# A minibinder against a Xenopus crystallin-domain protein

How does a small protein grip a surface made of short strands and loops? This site offers backbone groups that want hydrogen bonds, nonpolar side chains that want covering, and charges of both signs close together. Whatever a binder buries here gives up water and needs something in return.

Our target is a beta/gamma crystallin 'Greek key' domain-containing protein from Xenopus, possibly just one domain of it. Every structure and binding effect we discuss is computed, not measured.

The target sequence: MSTIELFEFRDMHGDSVSLSADSPDLSLVGFLKRAQSLRVFGEPWIAFTDLRYKGHFVVYKEGSYNSIPSVSRLISSLRIVKGGLYEPKITLYEQANYGGRAQVLQKDADSLKPYGLYKLISSHKVEKGAWVIYEGEFYTGNTMVTIAGDTTADYGKTGWCYKASSVKSIEAIDTYLTVGQS

The starting binder, 65 residues long: SIIIHVDLKGVKSEVLEQKIEEIVSMFRDDFSDEDLEDFKEALEKKEEKFKVNLDGEDVDIIIRY

Backbone model:
């Protein structure tokens, strides 16, 4: 089973908490913005600096991290990337509820214009990996982080209609940090 | 040691400076002021690697453009 263990101090010292499920608000387990080191067992985790999977994020694959540069005492929410980061795949749909034209992507798209779907996506499904959807072309503007198993049936309910312009997969490497936050 | 991958591939030149400032600010609480300035300079020169030592631990930052 996949877990992340958060430690209050560097080098896996101090108070700790172990989590095995997505955690939208670490205050519920007494660890909001407290971690200075962590360990990951099993599948990768995404650590976010804001609640509810918002803000700057870092992806941690299985391993021990004696320090966590860029997110030390900032981690506020966490997600598991079920199935890992390899062979990423997302399907983007023009209409809500997976209707209309569809485009499968297995690599980055610095613009959705070549697919005729620029600012036209209204729903999506993530089959594998983790993806960042951007409001602007060339990975600019507000972001939505979405991972395997996510099904987003109606961008109208999340305020994302007529926005999605580029999409980037999160690569399966050691610690991964990308630019952009919502 | 710690390896951090920073992905700037596909970022347009007109927004690159803003992206550099965002990335550098993410390490404000980890890096010394000198290391922050060196890191910013490395990104402005489009260097693909930046090494820093944080409290005795080597951190390699690998940047793609």
């Amino acid at each position: 089973m996949s877990t992340i263990e958060l430690f209050e101090f560097r080098d896996m010292h101090g108070d700790s908490v172990s989590l095995s499920a997505d955690s939208p608000d670490l205050s519920l387990v007494g660890f909001l913005k407290r971690a200075q080191s962590l360990r990951v067992f099993g599948e990768p985790w995404i650590a976010f600096t804001d609640l509810r999977y918002k803000g700057h994020f870092v992806v941690y694959k299985e391993g021990s991290y004696n320090s966590i540069p860029s997110v030390s005492r900032l981690i506020s929410s966490l997600r598991i990337v079920k199935g890992g980061l390899y062979e990423p795949k997302i399907t983007l749909y023009e209409q809500a509820n997976y209707g209309g034209r569809a485009q499968v992507l297995q690599k980055d798209a610095d613009s959705l214009k070549p697919y005729g779907l620029y600012k036209l996506i209204s729903s999506h499904k993530v089959e594998k990996g983790a993806w960042v959807i951007y409001e602007g072309e060339f990975y600019t503007g507000n972001t939505m982080v979405t991972i395997a198993g996510d099904t987003t049936a109606d961008y109208g309910k999340t305020g994302w209609c007529y926005k999605a312009s580029s999409v980037k997969s999160i690569e399966a490497i050691d610690t991964y940090l990308t630019v952009g936050q919502s | 040691s710690i390896i951090i991958h920073v992905d700037l591939k596909g970022v347009k030149s007109e927004v690159l400076e803003q992206k550099i400032e965002e990335i550098v600010s993410m390490f404000r609480d980890d890096f010394s002021d000198e290391d922050l300035e060196d890191f910013k300079e490395a990104l402005e020169k489009k260097e693909e690697k930046f090494k820093v030592n944080l409290d005795g631990e080597d951190v390699d930052i690998i940047i793609r453009y």

The binder's first strand pairs with the target strand running from T175 to L177. Its first helix reaches from the target's F138 and T140, past V179, to P69 and S70. We build each mutant on the best design so far, the incumbent, and compare the two.

## The edges of the binder's sheet

Following R64K, predicted binding to the target is enhanced. The binder's R64, on its third strand, forms a salt bridge with the target's E171. Lysine keeps the charge but makes no steady contact in this model, and the bridge from binder D55 to target R10 also disappears. The contacts do not explain the gain, but this mutant becomes the incumbent.

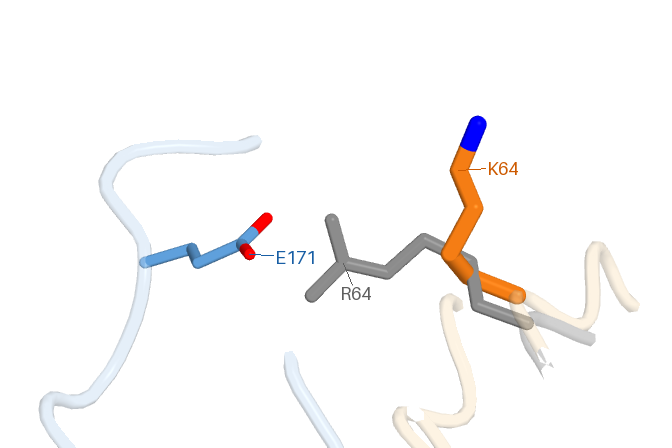
R64K beside the target's E171, with the old side chain in gray, the new one in orange and target residues in blue. Only one of the repeated predictions is pictured each time, with dashes for its possible hydrogen bonds; the text follows the consensus of the predictions, so the two can differ.

Carrying I2K and K12Y, the binder probably binds far more weakly than the incumbent. On the first strand, I2 rests against the target's S67, whereas lysine hydrogen-bonds to that residue's backbone. In the loop that follows, tyrosine lies against the target's F138, just as K12 does. Neither change looks costly from the contacts, and we cannot separate the two edits.

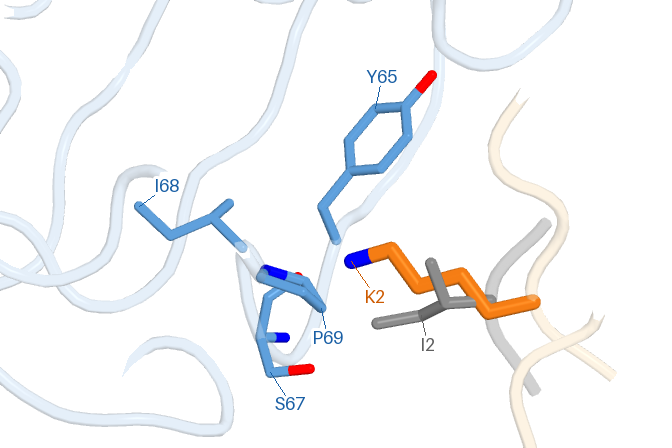
I2K with the target's Y65, S67, I68 and P69.

## The first loop and the helix

Our model suggests that V11I has little effect on recognition of the target. The binder's V11 only grazes the target's F138 and Y139, and isoleucine, one carbon larger, settles against Y139. There seems to be room for the extra nonpolar bulk but no clear reward, so we keep valine.

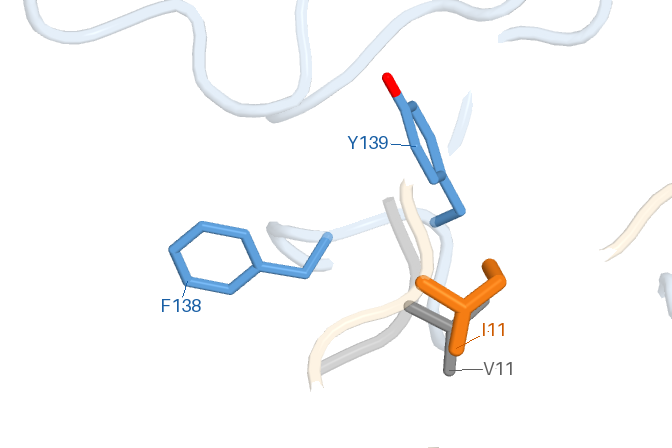
V11I with the target's F138 and Y139.

With D7N and K9Y together, predicted binding falls sharply. The binder's D7, on the first strand, forms a salt bridge with the target's K168, hydrogen-bonds to Y176 and pairs its backbone with L177. Binder K9, in the loop, makes a backbone hydrogen bond with K168 and a salt bridge with E171.

These edits remove both charges, and the pose shifts. N7 now bonds to the backbone of the target's Y139, while Y9 lies against T140. The binder's helix gains contacts with the target's S70 and S72, but binder I2, H5 and K12 lose packing. The charge pairs plausibly help position the binder, though we cannot apportion the loss.

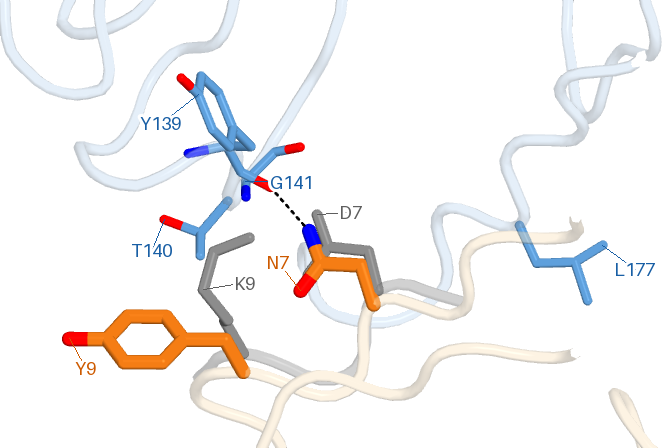
D7N and K9Y with the target's Y139, T140, G141 and L177, the old binder laid onto the new pose.

The mutant carrying E22L and D30Y is probably a much weaker binder than the incumbent. Both positions are on the helix: E22 lies against the target's V179, while D30 covers P69 and hydrogen-bonds to the backbone of S70. The model cannot place the mutant reliably, so we have no new contacts to read. Tyrosine may crowd that target loop, but leucine could equally be responsible.

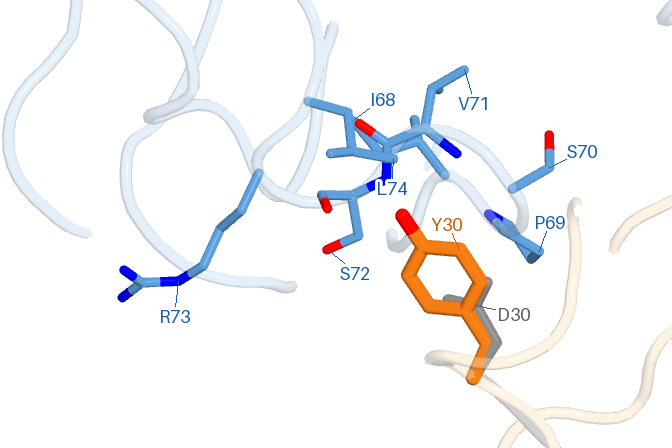
D30Y laid onto the earlier design's pose, with target residues I68 through L74.

Our model suggests that K9I hinders recognition of the target. Isoleucine keeps the backbone hydrogen bond with the target's K168 but cannot form the salt bridge to E171. Although binder K19 gains packing on the target's T140, binder D7 loses its hydrogen bonds to Y176 and L177. We can infer that lysine helps seat this stretch, despite sitting near the like charge of K168.

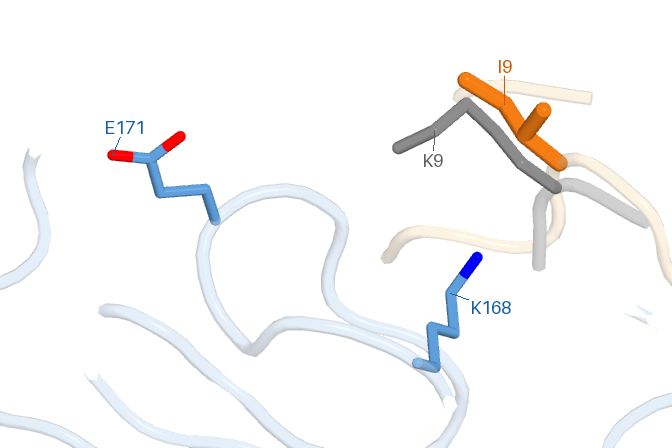
K9I with the target's K168 and E171.

Following V11T, predicted binding is greatly reduced. Threonine is nearly valine's shape, with a hydroxyl replacing a methyl, yet it holds no steady contact where valine brushes the target's F138 and Y139. The pose shifts, and binder D7 loses its packing on the target's Y176 and its backbone bond with L177. Since isoleucine is tolerated, position 11 seems to need nonpolar character, perhaps to shape the binder's own loop.

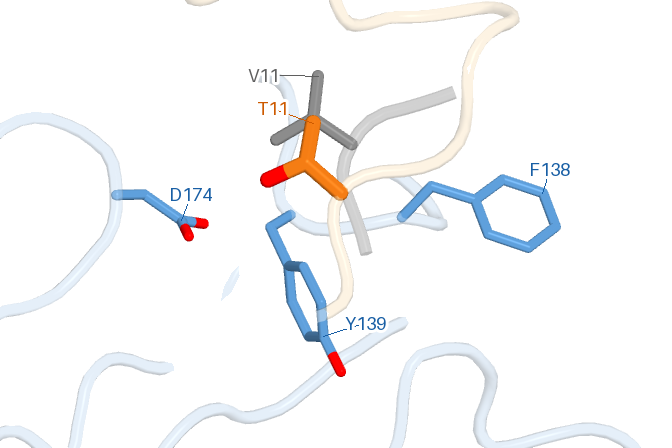
V11T with the target's F138, Y139 and D174.

Carrying D7F, the binder is probably far weaker than the incumbent, and no convincing complex emerges. Aspartate sits near the target's negative E171, so removing its charge might look attractive. But phenylalanine can neither form a salt bridge with K168 nor hydrogen-bond to Y176 through its side chain. Read alongside the mutant containing D7N, this suggests that the spot suits a small carboxylate.

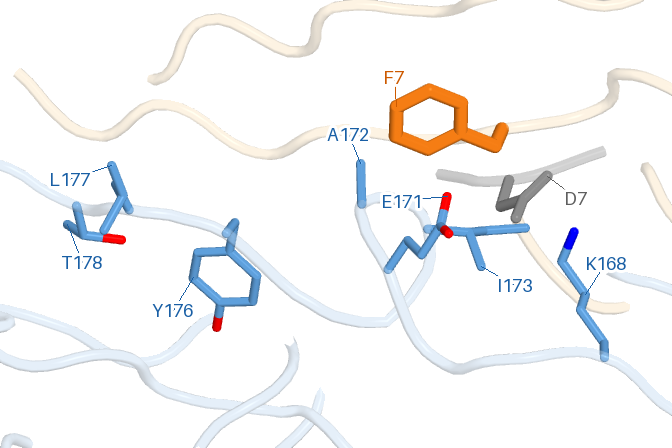
D7F with the target's K168, E171, A172, I173, Y176, L177 and T178.

Our model suggests that V15F with K19A greatly enhances recognition of the target. On the helix, V15 touches the target's T140, and phenylalanine extends that contact to F138. One turn along, K19 hydrogen-bonds to the backbone of the target's Y139 and leans on V179, which alanine only skims.

Elsewhere, binder I4 gains packing on the target's T175, D7 a backbone hydrogen bond with T178, and E22 a hydrogen bond to the backbone of G180. Binder I2 and M26 lose packing on the target's S67 and L177, respectively. The ring may add useful surface, or shedding the long lysine may let the binder settle; this mutant alone cannot tell us. Both edits join R64K in the new incumbent.

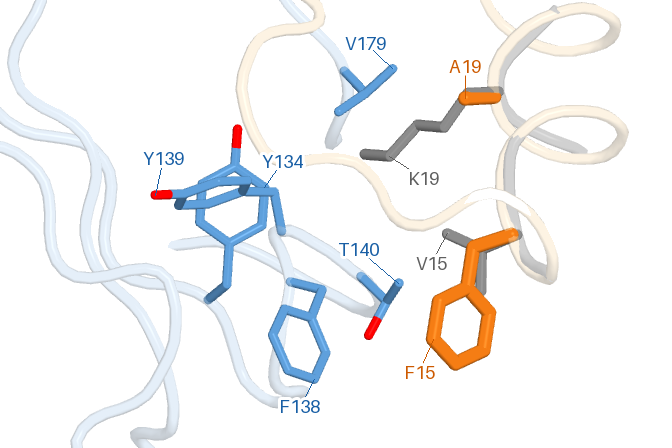
V15F and K19A with the target's Y134, F138, Y139, T140 and V179.

## The sheet against the target

Following I2L and L54M, predicted binding is essentially unaltered. Binder I2 now only brushes the target from Y65 to P69, and leucine makes fuller contact with S67 and P69. On the second strand, methionine covers P69 as L54 does. These swaps preserve nonpolar character, which may be all this patch asks, and we keep neither.

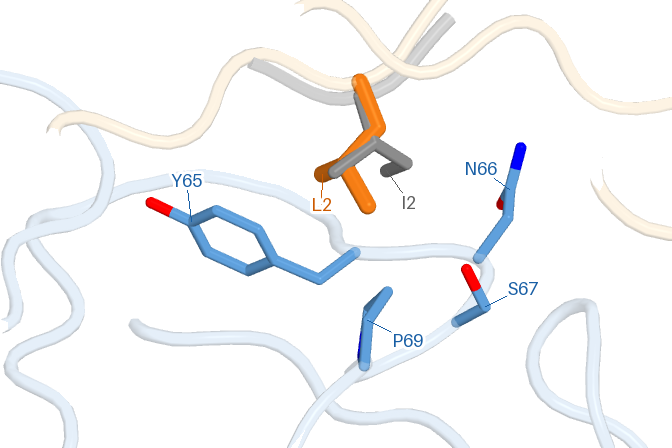
I2L with the target's Y65, N66, S67 and P69.

Carrying V59L, the binder is probably no different in strength from the incumbent. From the third strand, valine scarcely reaches the target's P69, while the longer leucine rests on it. Binder I2 also gains contact with P69, but binder E57 loses its hydrogen bond to the target's S67. Gain and loss may cancel, and valine stays.

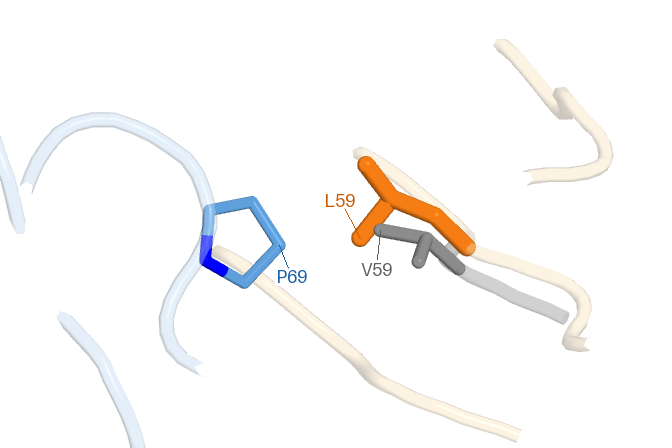
V59L with the target's P69.

Our model suggests that I3W leaves recognition of the target about the same. This first-strand position makes a backbone hydrogen bond with the target's T175, which tryptophan preserves, and binder H5 adds a bond to the T175 backbone. The large ring finds no packing partner on the target, which may be why it brings no benefit. The incumbent stands.

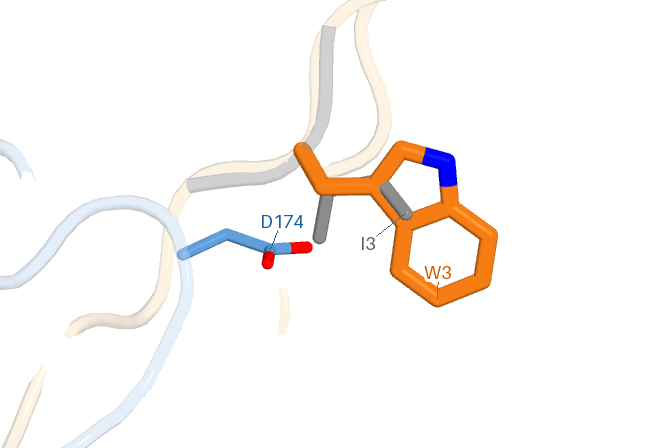
I3W with the target's D174.

Following V6R and V11T, predicted binding drops steeply, and the model finds no dependable pose. In the incumbent, binder V6 lies against the target's L177, and V11 is in light contact with F138 and Y139. Arginine brings a long, charged side chain to a nonpolar contact. But V11T alone is already very damaging on the earlier incumbent, so we cannot say what V6R costs.

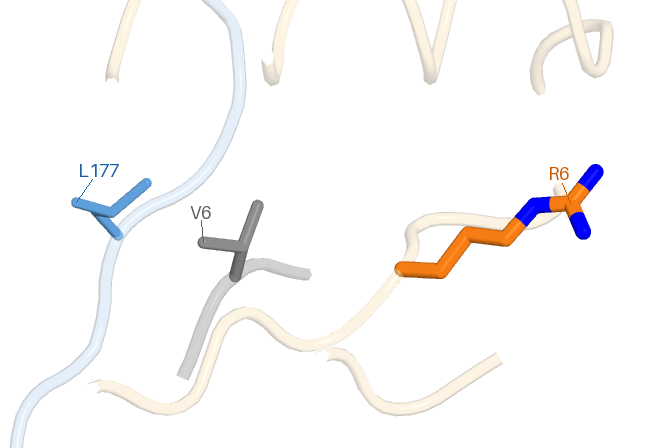
V6R laid onto the earlier design's pose, with the target's L177.

## The helix face and its neighbors

Carrying F27P, the binder is probably much weaker than the incumbent, with no trustworthy placement on the target. The ring of binder F27 spans the target's P69, S70 and L177, linking the loop to the paired strand. Proline removes most of that surface and also lacks the backbone NH that a helix needs. Lost packing and a distorted helix could both contribute.

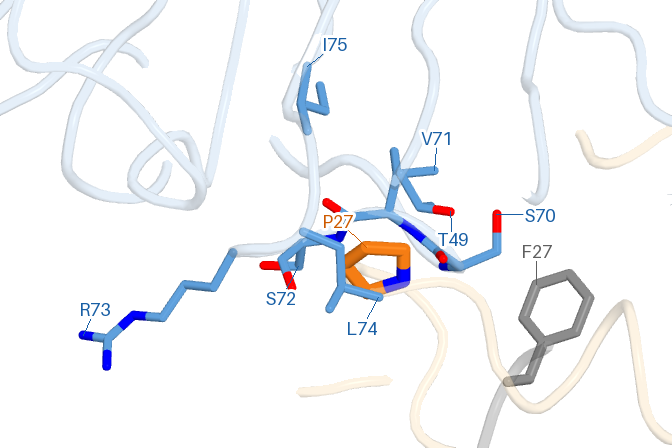
F27P laid onto the earlier design's pose, with the target's T49 and S70 through I75.

Our model suggests that I2M with L8F severely hinders recognition of the target. Both turn glancing contacts into fuller ones: methionine against the target's Y65, S67 and P69, and phenylalanine, in the first loop, against V179. However, binder D7 loses its packing on the target's K168 and moves away from the like charge of D108. Perhaps the ring next door displaces it, though neither edit is isolated. More contact need not mean a better prediction.

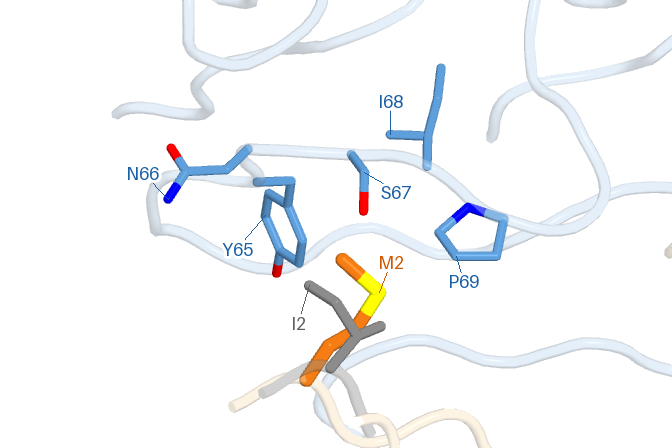
I2M with target residues Y65 through P69.

Following M26A and V59D, predicted binding is greatly reduced, and no reliable complex forms in the model. Alanine removes the helix side chain that lies against the target's H56. Aspartate puts a charge near the target's P69, at a strand position where both valine and leucine are acceptable. Either edit could undermine the interface or the binder's own fold.

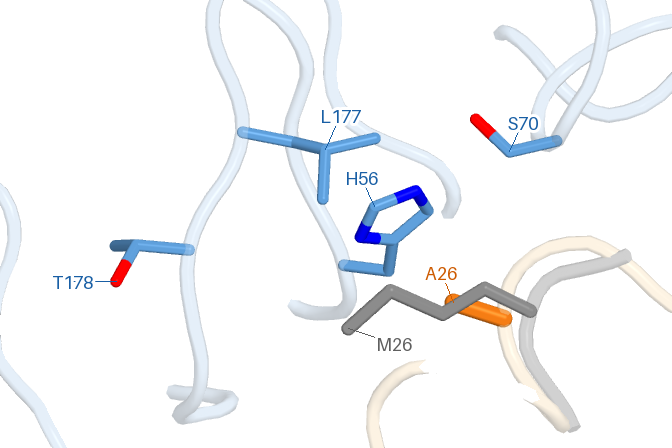
M26A laid onto the earlier design's pose, with the target's H56, S70, L177 and T178.

Carrying F15G, the binder is probably about as strong as the incumbent. The packing of binder F15 on the target's F138 and T140 vanishes, and glycine makes no steady contact, while binder H5 gains a hydrogen bond to the backbone of the target's T175. The ring therefore seems dispensable. That points toward K19A as the source of the earlier gain, although we never see that edit alone. We keep the incumbent.

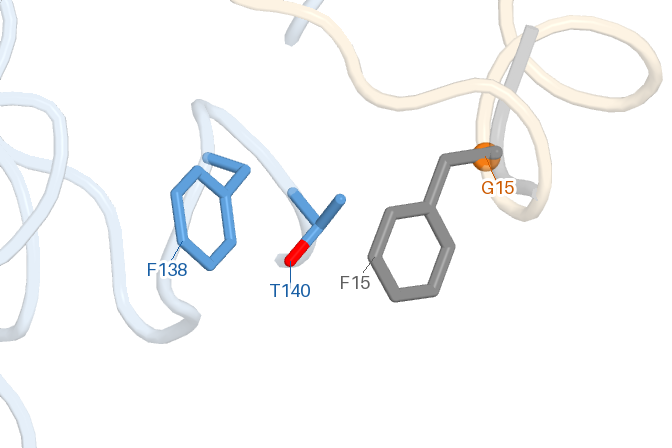
F15G with the target's F138 and T140.

## The whole interface

The best design overall carries R64K, V15F and K19A. It is predicted to bind far better than the start, and its modelled interface is confident. In this complex, binder K64 does form a salt bridge with the target's E171, and binder E57 forms one with R10.

Its sequence: SIIIHVDLKGVKSEFLEQAIEEIVSMFRDDFSDEDLEDFKEALEKKEEKFKVNLDGEDVDIIIKY

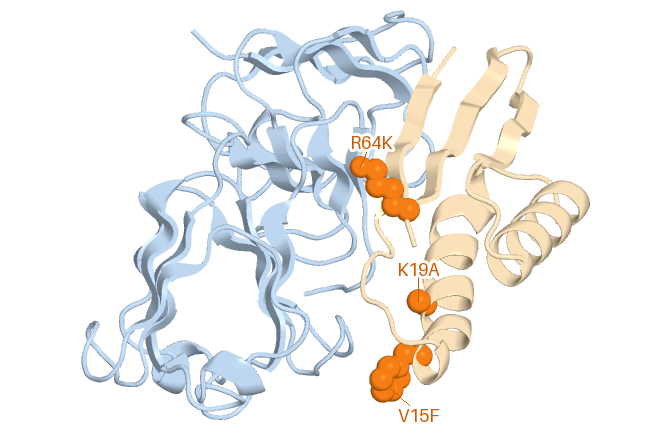
The whole final complex, with the target in pale blue, the binder in pale orange and the side chains that differ from the start as orange spheres.

What does this target want? The predictions favor a binder strand whose backbone, at positions 3, 5 and 7, bonds along the target's T175 to T178. They favor aspartate at binder position 7, facing the target's K168 and Y176, lysine at 9, facing E171, and a nonpolar valine or isoleucine at 11. Lysine is preferred to arginine at 64, for reasons the contacts leave open.

The favored design also covers the target's P69, L177 and V179 with nonpolar binder residues I4, V6, I23, F27 and L54. Of these, only position 27 is probed alone, and only with proline. Binder E22, M26 and D30 complete the helix face, though their separate contributions are unresolved. A small residue at 19 appears helpful, while 15 accepts either a ring or no side chain.

The predictions argue against replacing the charges at binder positions 7 and 9 with hydrophobes, making 11 polar, or putting proline at 27. Extra bulk at 3 or 59 is tolerated but earns no predicted gain.